Biochemist: This site on CsoR, a copper-sensing transcriptional repressor from Bacillota, mixes greasy helical side chains with charged and polar ones. How does a 90-residue minibinder cover the first kind without stranding the second away from water?

The target is: MEHKECTAPAECCRHKHREPAEYDALIKRLNRIEGQVRGVRGMVEREAYCTDILTQVSAIQAALNAFSRELLANHIHTCVVQDIQAGKLEVVDDLVSTIQKMMK

The starting binder is: SGEEEESEEEKERRRREVLELMLRKAKEGIRFAKKNPEEAKREIEKLAGLSDEEAKELLKKEGVHEKDLDYGLQLFRPLVILIQAYLENQ

Predicted structure:
Amino acid sequence: MEHKECTAPAECCRHKHREPAEYDALIKRLNRIEGQVRGVRGMVEREAYCTDILTQVSAIQAALNAFSRELLANHIHTCVVQDIQAGKLEVVDDLVSTIQKMMK
Amino acid sequence: SGEEEESEEEKERRRREVLELMLRKAKEGIRFAKKNPEEAKREIEKLAGLSDEEAKELLKKEGVHEKDLDYGLQLFRPLVILIQAYLENQ
Repeated sequence: MEHKECTAPAECCRHKHREPAEYDALIKRLNRIEGQVRGVRGMVEREAYCTDILTQVSAIQAALNAFSRELLANHIHTCVVQDIQAGKLEVVDDLVSTIQKMMK
Repeated sequence: SGEEEESEEEKERRRREVLELMLRKAKEGIRFAKKNPEEAKREIEKLAGLSDEEAKELLKKEGVHEKDLDYGLQLFRPLVILIQAYLENQ
């Protein structure tokens, strides 16, 4: 079953059901990140050494970046490639703009 | 070093140049892949296999300032994935 008829470019791939494995992988990463944040809270509560806390914060930042890269890769493989195959190379401009926003 | 010698305007201009370079390279890569899918597949696999250090050296060779190598790498990786995905779904 198709998700919805594409009547405008912004709607065309705005929402796609992920394969169950992709969904599970994304949620697994988020669950790990939640645990890491709880870990930092515990370190603060037990007055862990500052640099140990900051090391864990850096690990959380790396985990969020990895999640973002995987989410973006999934988007590229589904929506962006379809538009490029249809000759809509302007989607590359939109992709680059999205990446730029994620970095800042 | 030399972080204080750049204004905010110069920094933004420098990063815009990186973004424009990456955009141009991505579109050229897609057009090349369309005409030469077998060769493009081999070339893109080489790019995808680069370590962060190797990719940064490639970016330096393309004229990206050392201050922007992390920025450029963040653009580089998903654009390589784009070309790989395009070739897989031809």

Structural biologist: It lays its first and fourth helices against the site. Every structure and binding outcome here is computed, not measured. Each step mutates the template, meaning the best design so far.

Biochemist: Take Q74->L/P78->Y, in helix 4. Q74 touches target M103, and P78 meets target L72 and I99. Is this a poorer binder?

Structural biologist: Yes, it is predicted to be poorer. No reliable complex emerges, so I can't explain the loss or assign it to either mutation.

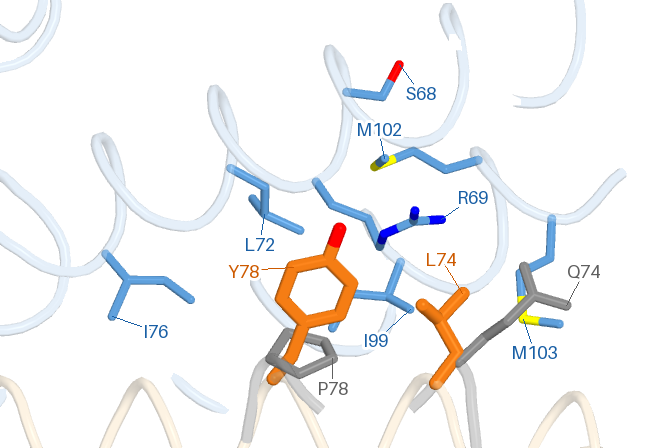
Q74->L/P78->Y, with old side chains gray, new ones orange, and target S68, R69, L72, I76, I99, M102 and M103 blue. The close-ups each come from a single predicted structure, whose polar contacts are dashed; only those that persist from model to model count as bonds in the text.

Biochemist: In helix 1, I30 rests on target I84 and L89. Does I30->K damage binding?

Structural biologist: It does; predicted binding suffers, and the binder's placement becomes uncertain. A charge probably sits badly against those hydrocarbon side chains.

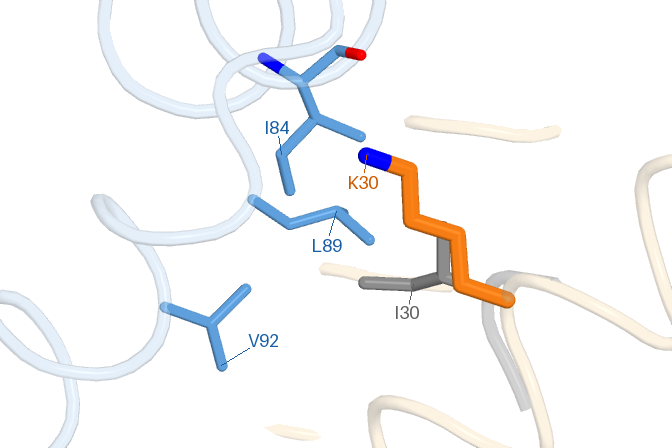
I30->K overlaid on the template's pose, with target I84, L89 and V92.

Biochemist: How would you categorise L23->K? That helix 1 leucine touches target V92, D93 and V96.

Structural biologist: Strongly affinity-enhancing in the model, and it becomes the template. Lysine keeps target D93 and V96, plausibly offering positive charge to the acid and methylenes to the valine.

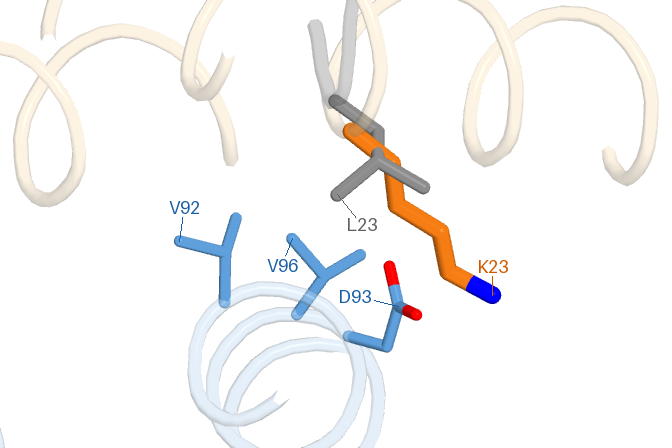
L23->K with target V92, D93 and V96.

Biochemist: In helix 4, I81 lies against target I76. What's the verdict on I81->E?

Structural biologist: Favourable: predicted binding improves, and it is carried forward. E81 hydrogen-bonds to target H77, a likely source of the gain. Binder K34 also bonds to the backbone of target I84, while binder N89 leaves target V81.

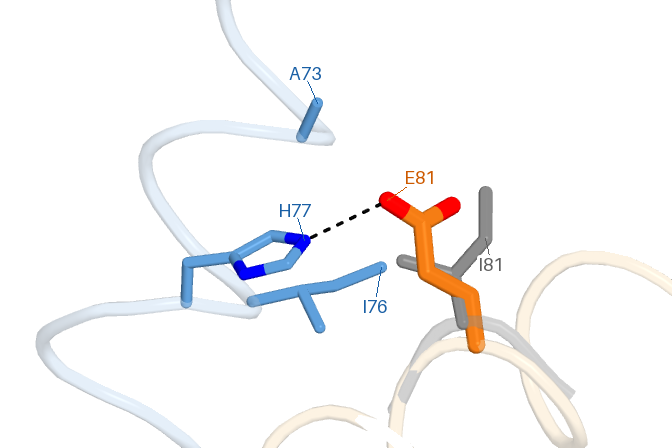
I81->E with target A73, I76 and H77.

Biochemist: E81->T/L82->Y changes that histidine's partner and a leucine touching target I76, V80 and I84. Does it bind less well?

Structural biologist: Yes, far less well by prediction. Without a dependable structure, the contacts offer no explanation.

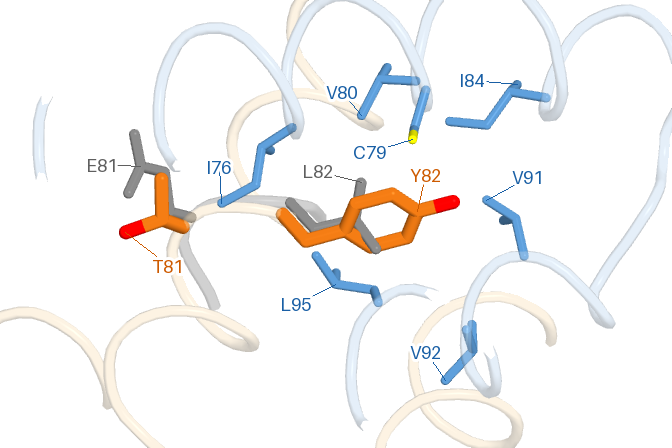
E81->T/L82->Y with target I76, C79, V80, I84, V91, V92 and L95.

Biochemist: Assess whether L82->Y alone, at that same patch, hurts binding.

Structural biologist: It does; computed binding suffers badly. Tyrosine adds target V92 and L95, but binder E81 and K34 lose their hydrogen bonds, and binder I30 leaves target I84. The larger ring seems to displace its neighbours.

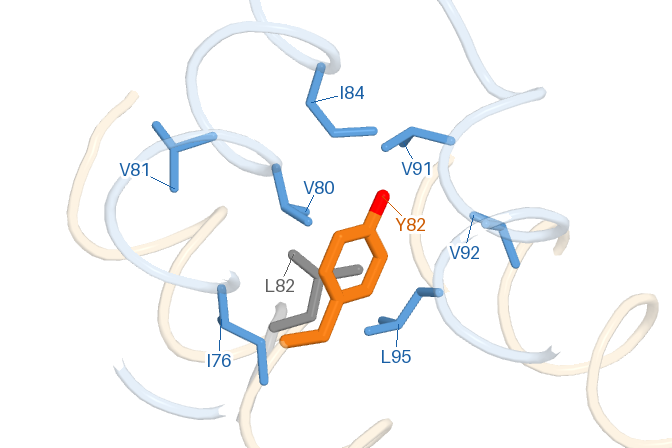
L82->Y with target I76, V80, V81, I84, V91, V92 and L95.

Biochemist: Categorise L19->E/K34->M, in helix 1. L19 meets target V96 and Q100, and K34 bonds to the backbone of target I84.

Structural biologist: Affinity-reducing, as modelled. E19 keeps only target V96, M34 touches target I84 without the bond, and binder L75 loses target M103. Either mutation could be responsible.

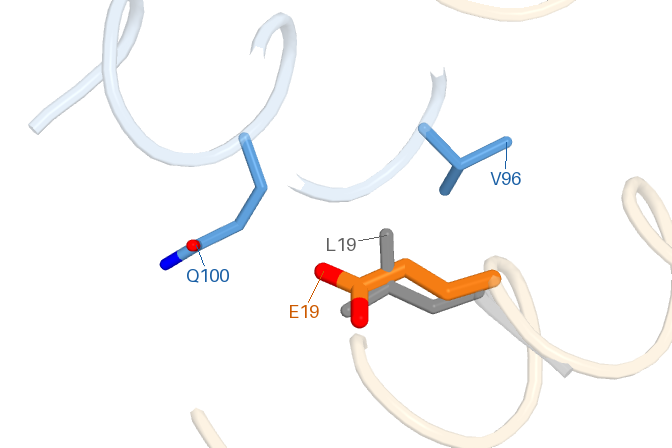
L19->E with target V96 and Q100.

Biochemist: And the verdict on I30->M/L79->N? I30 covers target I84 and L89, while L79, in helix 4, meets target V96.

Structural biologist: Very unfavourable, with much weaker predicted binding and no trustworthy arrangement. Altered shape at 30 or added polarity at 79 might spoil the packing.

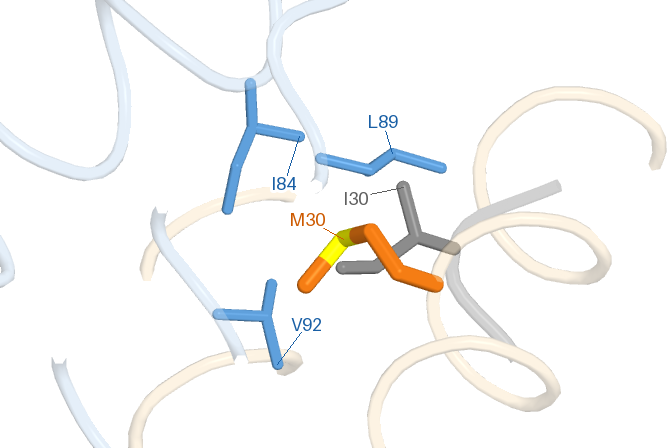
I30->M with target I84, L89 and V92.

Biochemist: K27, in helix 1, touches target L89 and V92 and forms a salt bridge with target D93. Is K27->R a poorer binder?

Structural biologist: Yes, by prediction. Arginine keeps the bridge but loses target L89. Binder L19 also leaves target V96, although binder N89 regains target V81. Shape apparently matters alongside charge.

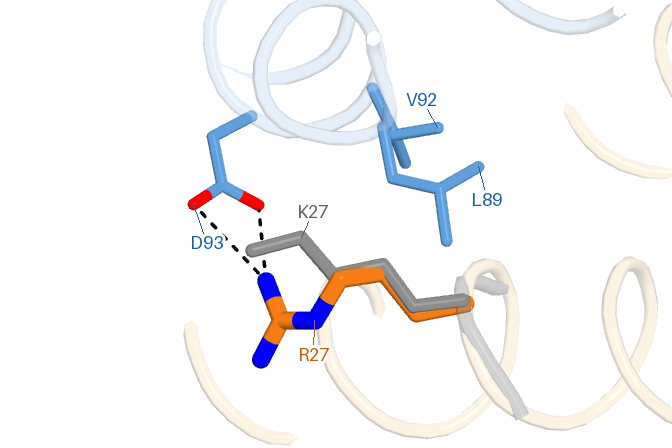
K27->R with target L89, V92 and D93.

Biochemist: Does I30->K damage the present template, where I30 still meets target I84 and L89?

Structural biologist: It does; modelled binding suffers severely. The complex is again uncertain, and burying a charge remains the likely cost.

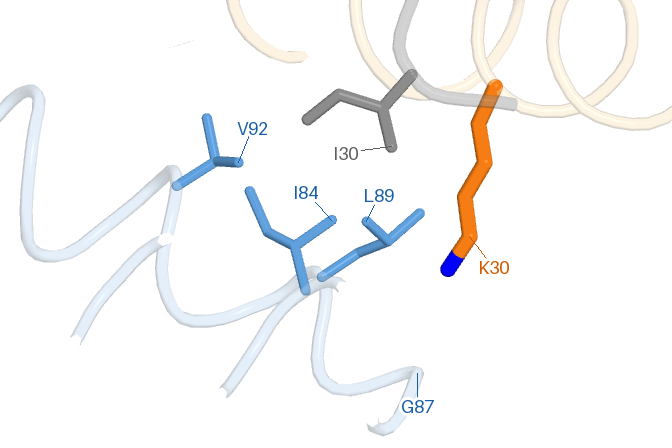
I30->K overlaid on the template's pose, with target I84, G87, L89 and V92.

Biochemist: A85, in helix 4, sits against target H77. Where does A85->E fall?

Structural biologist: It is predicted to reduce affinity. E85 reaches target I76 and hydrogen-bonds to target H77, but binder E81 loses its own bond. The glutamates may compete for one partner.

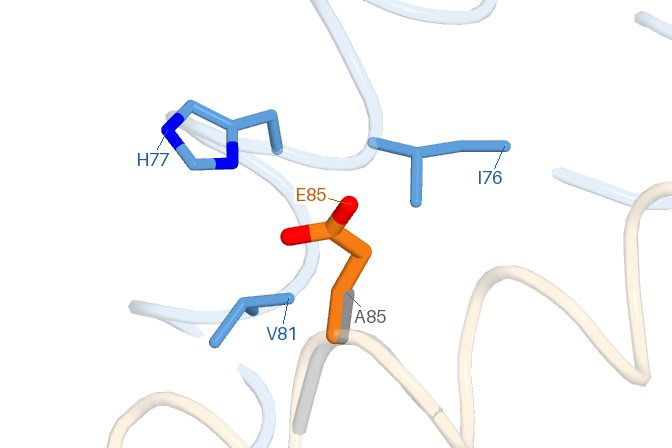
A85->E with target I76, H77 and V81.

Biochemist: What's the verdict on A85->Q, beside the same histidine?

Structural biologist: Very unfavourable: computed binding is much weaker. Glutamine also takes over the bond to target H77, so charge alone is unlikely to be the trouble.

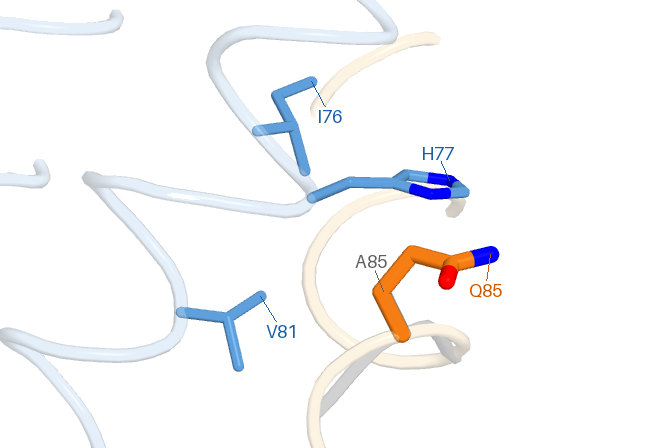
A85->Q with target I76, H77 and V81.

Biochemist: L75, in helix 4, touches target I99 and M103. Is L75->I a poorer binder?

Structural biologist: No, about equivalent in the model, and the template stays. Isoleucine meets target V96 instead, perhaps an even trade of hydrophobic contacts.

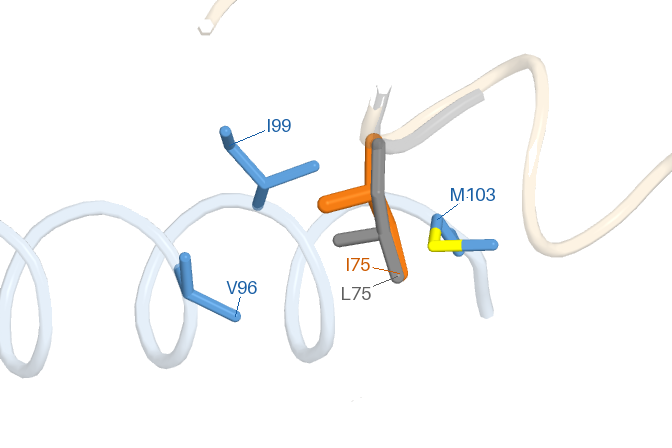
L75->I with target V96, I99 and M103.

Biochemist: Assess whether P78->W/N89->Q, in helix 4, damages binding. P78 now touches target I99, and N89 has a backbone hydrogen bond to target Q85.

Structural biologist: It doesn't; predicted binding improves, giving a new template. Tryptophan spreads across target R69, L72, A73, I76 and I99. Q89 keeps the existing bond, adds one to the backbone of target H77 and touches target V81. Binder L82 gains target L95. Both broader burial and the added bond could help, and I can't separate them.

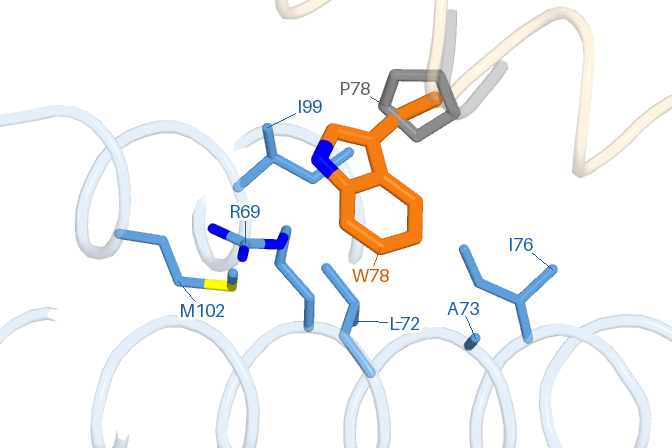
P78->W with target R69, L72, A73, I76, I99 and M102.

Biochemist: How do you class Q74->H, where glutamine lies against target M103?

Structural biologist: Roughly affinity-neutral by prediction, so Q74 stays. Histidine makes the same contact, which seems to suit either side chain.

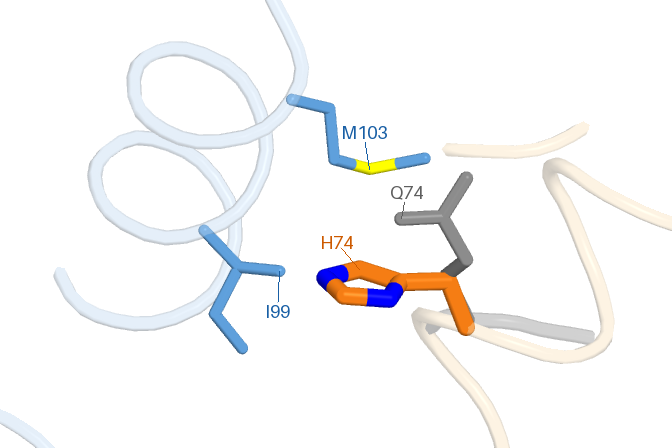
Q74->H with target I99 and M103.

Biochemist: Your verdict on I30->E, replacing the isoleucine against target I84 and L89?

Structural biologist: Very unfavourable, with far weaker expected binding and no credible placement. This patch appears to reject charge of either sign.

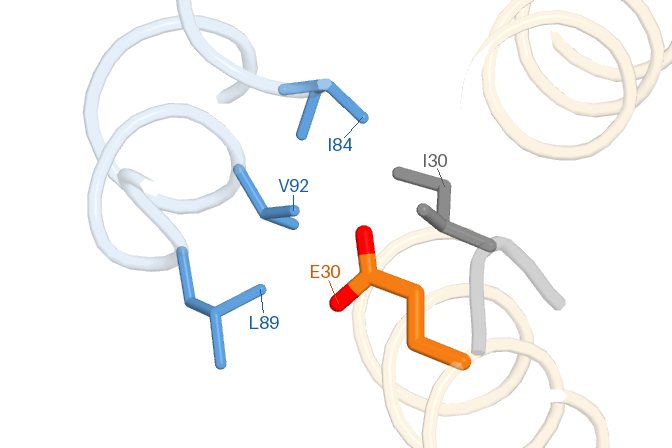
I30->E with target I84, L89 and V92.

Biochemist: Y86, in helix 4, covers target I84 and Q85. Does Y86->E bind less well?

Structural biologist: Yes, according to the prediction. Glutamate keeps only target I84, binder L79 leaves target V96, and binder Q89 loses its bond to target H77. The ring's breadth probably helps seat the helix.

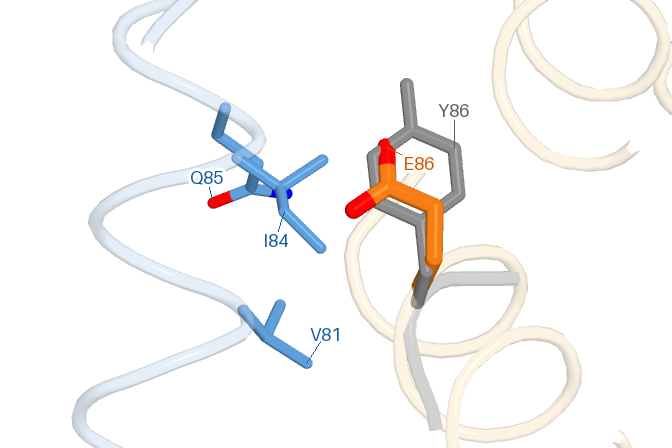
Y86->E with target V81, I84 and Q85.

Biochemist: Does A85->V, at the alanine touching target H77, harm binding?

Structural biologist: It does; modelled binding suffers. Valine adds target V81, but binder E81 loses its hydrogen bond and binder L82 leaves target V80. Every replacement tried at 85 disrupts that bond, suggesting that size is the problem.

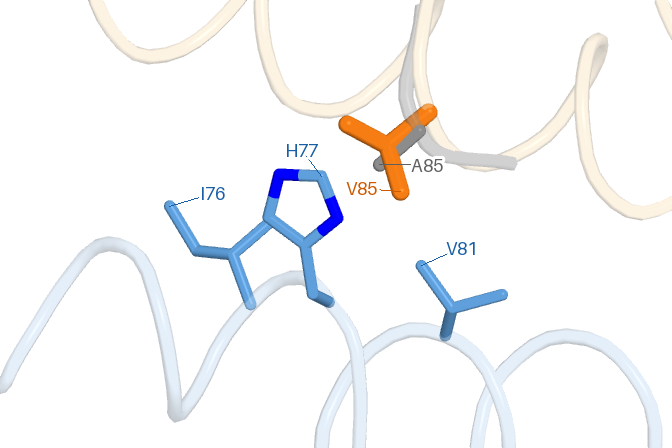
A85->V with target I76, H77 and V81.

Biochemist: Categorise L79->A, at the leucine meeting target V96.

Structural biologist: Affinity-reducing, as computed. Alanine holds no consistent contact with the target, presumably because it is too short.

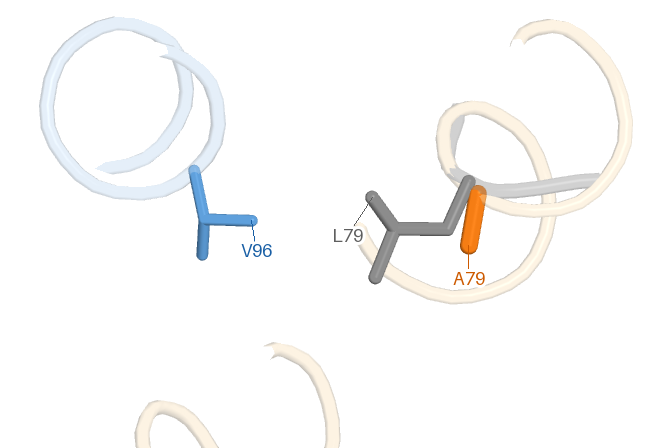
L79->A with target V96.

Biochemist: Which design comes out best, and what does this target want?

Structural biologist: The best carries L23->K/P78->W/I81->E/N89->Q. It is predicted to bind far better than the start, with a confidently modelled interface.

Its sequence is: SGEEEESEEEKERRRREVLELMKRKAKEGIRFAKKNPEEAKREIEKLAGLSDEEAKELLKKEGVHEKDLDYGLQLFRWLVELIQAYLEQQ

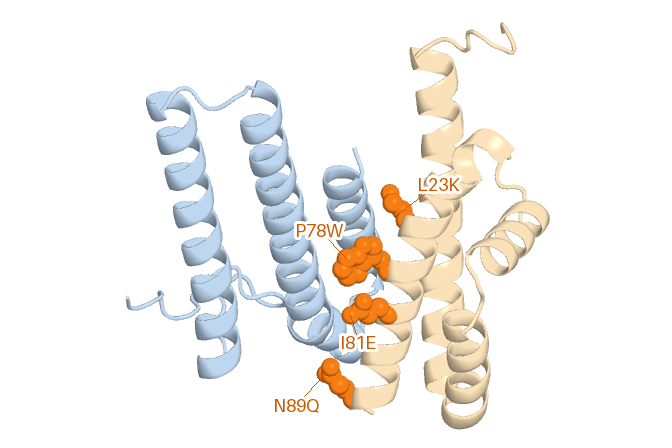
The whole final complex, with the target pale blue, the binder pale orange and side chains that differ from the start as orange spheres.

Structural biologist: The predictions favour a fitted aliphatic centre, with binder I30 on target I84 and L89, binder L79 on target V96, and binder L82 among target I76, V80, I84 and L95. Binder L19, L75 and aromatic Y86 extend that surface. Around it, they favour lysines at binder 23 and 27 beside target D93, and glutamate at 81 for target H77, with a small alanine at 85 leaving it room. Tryptophan at 78 and glutamine at 89 are favoured as a pair, while 74 tolerates histidine and 75 isoleucine.

They argue against charge at binder 30, tyrosine at 82, extra bulk at 85, arginine at 27, glutamate at 86 and shortening 79. Added contacts appear to pay only when the established packing and the hydrogen bond to target H77 survive.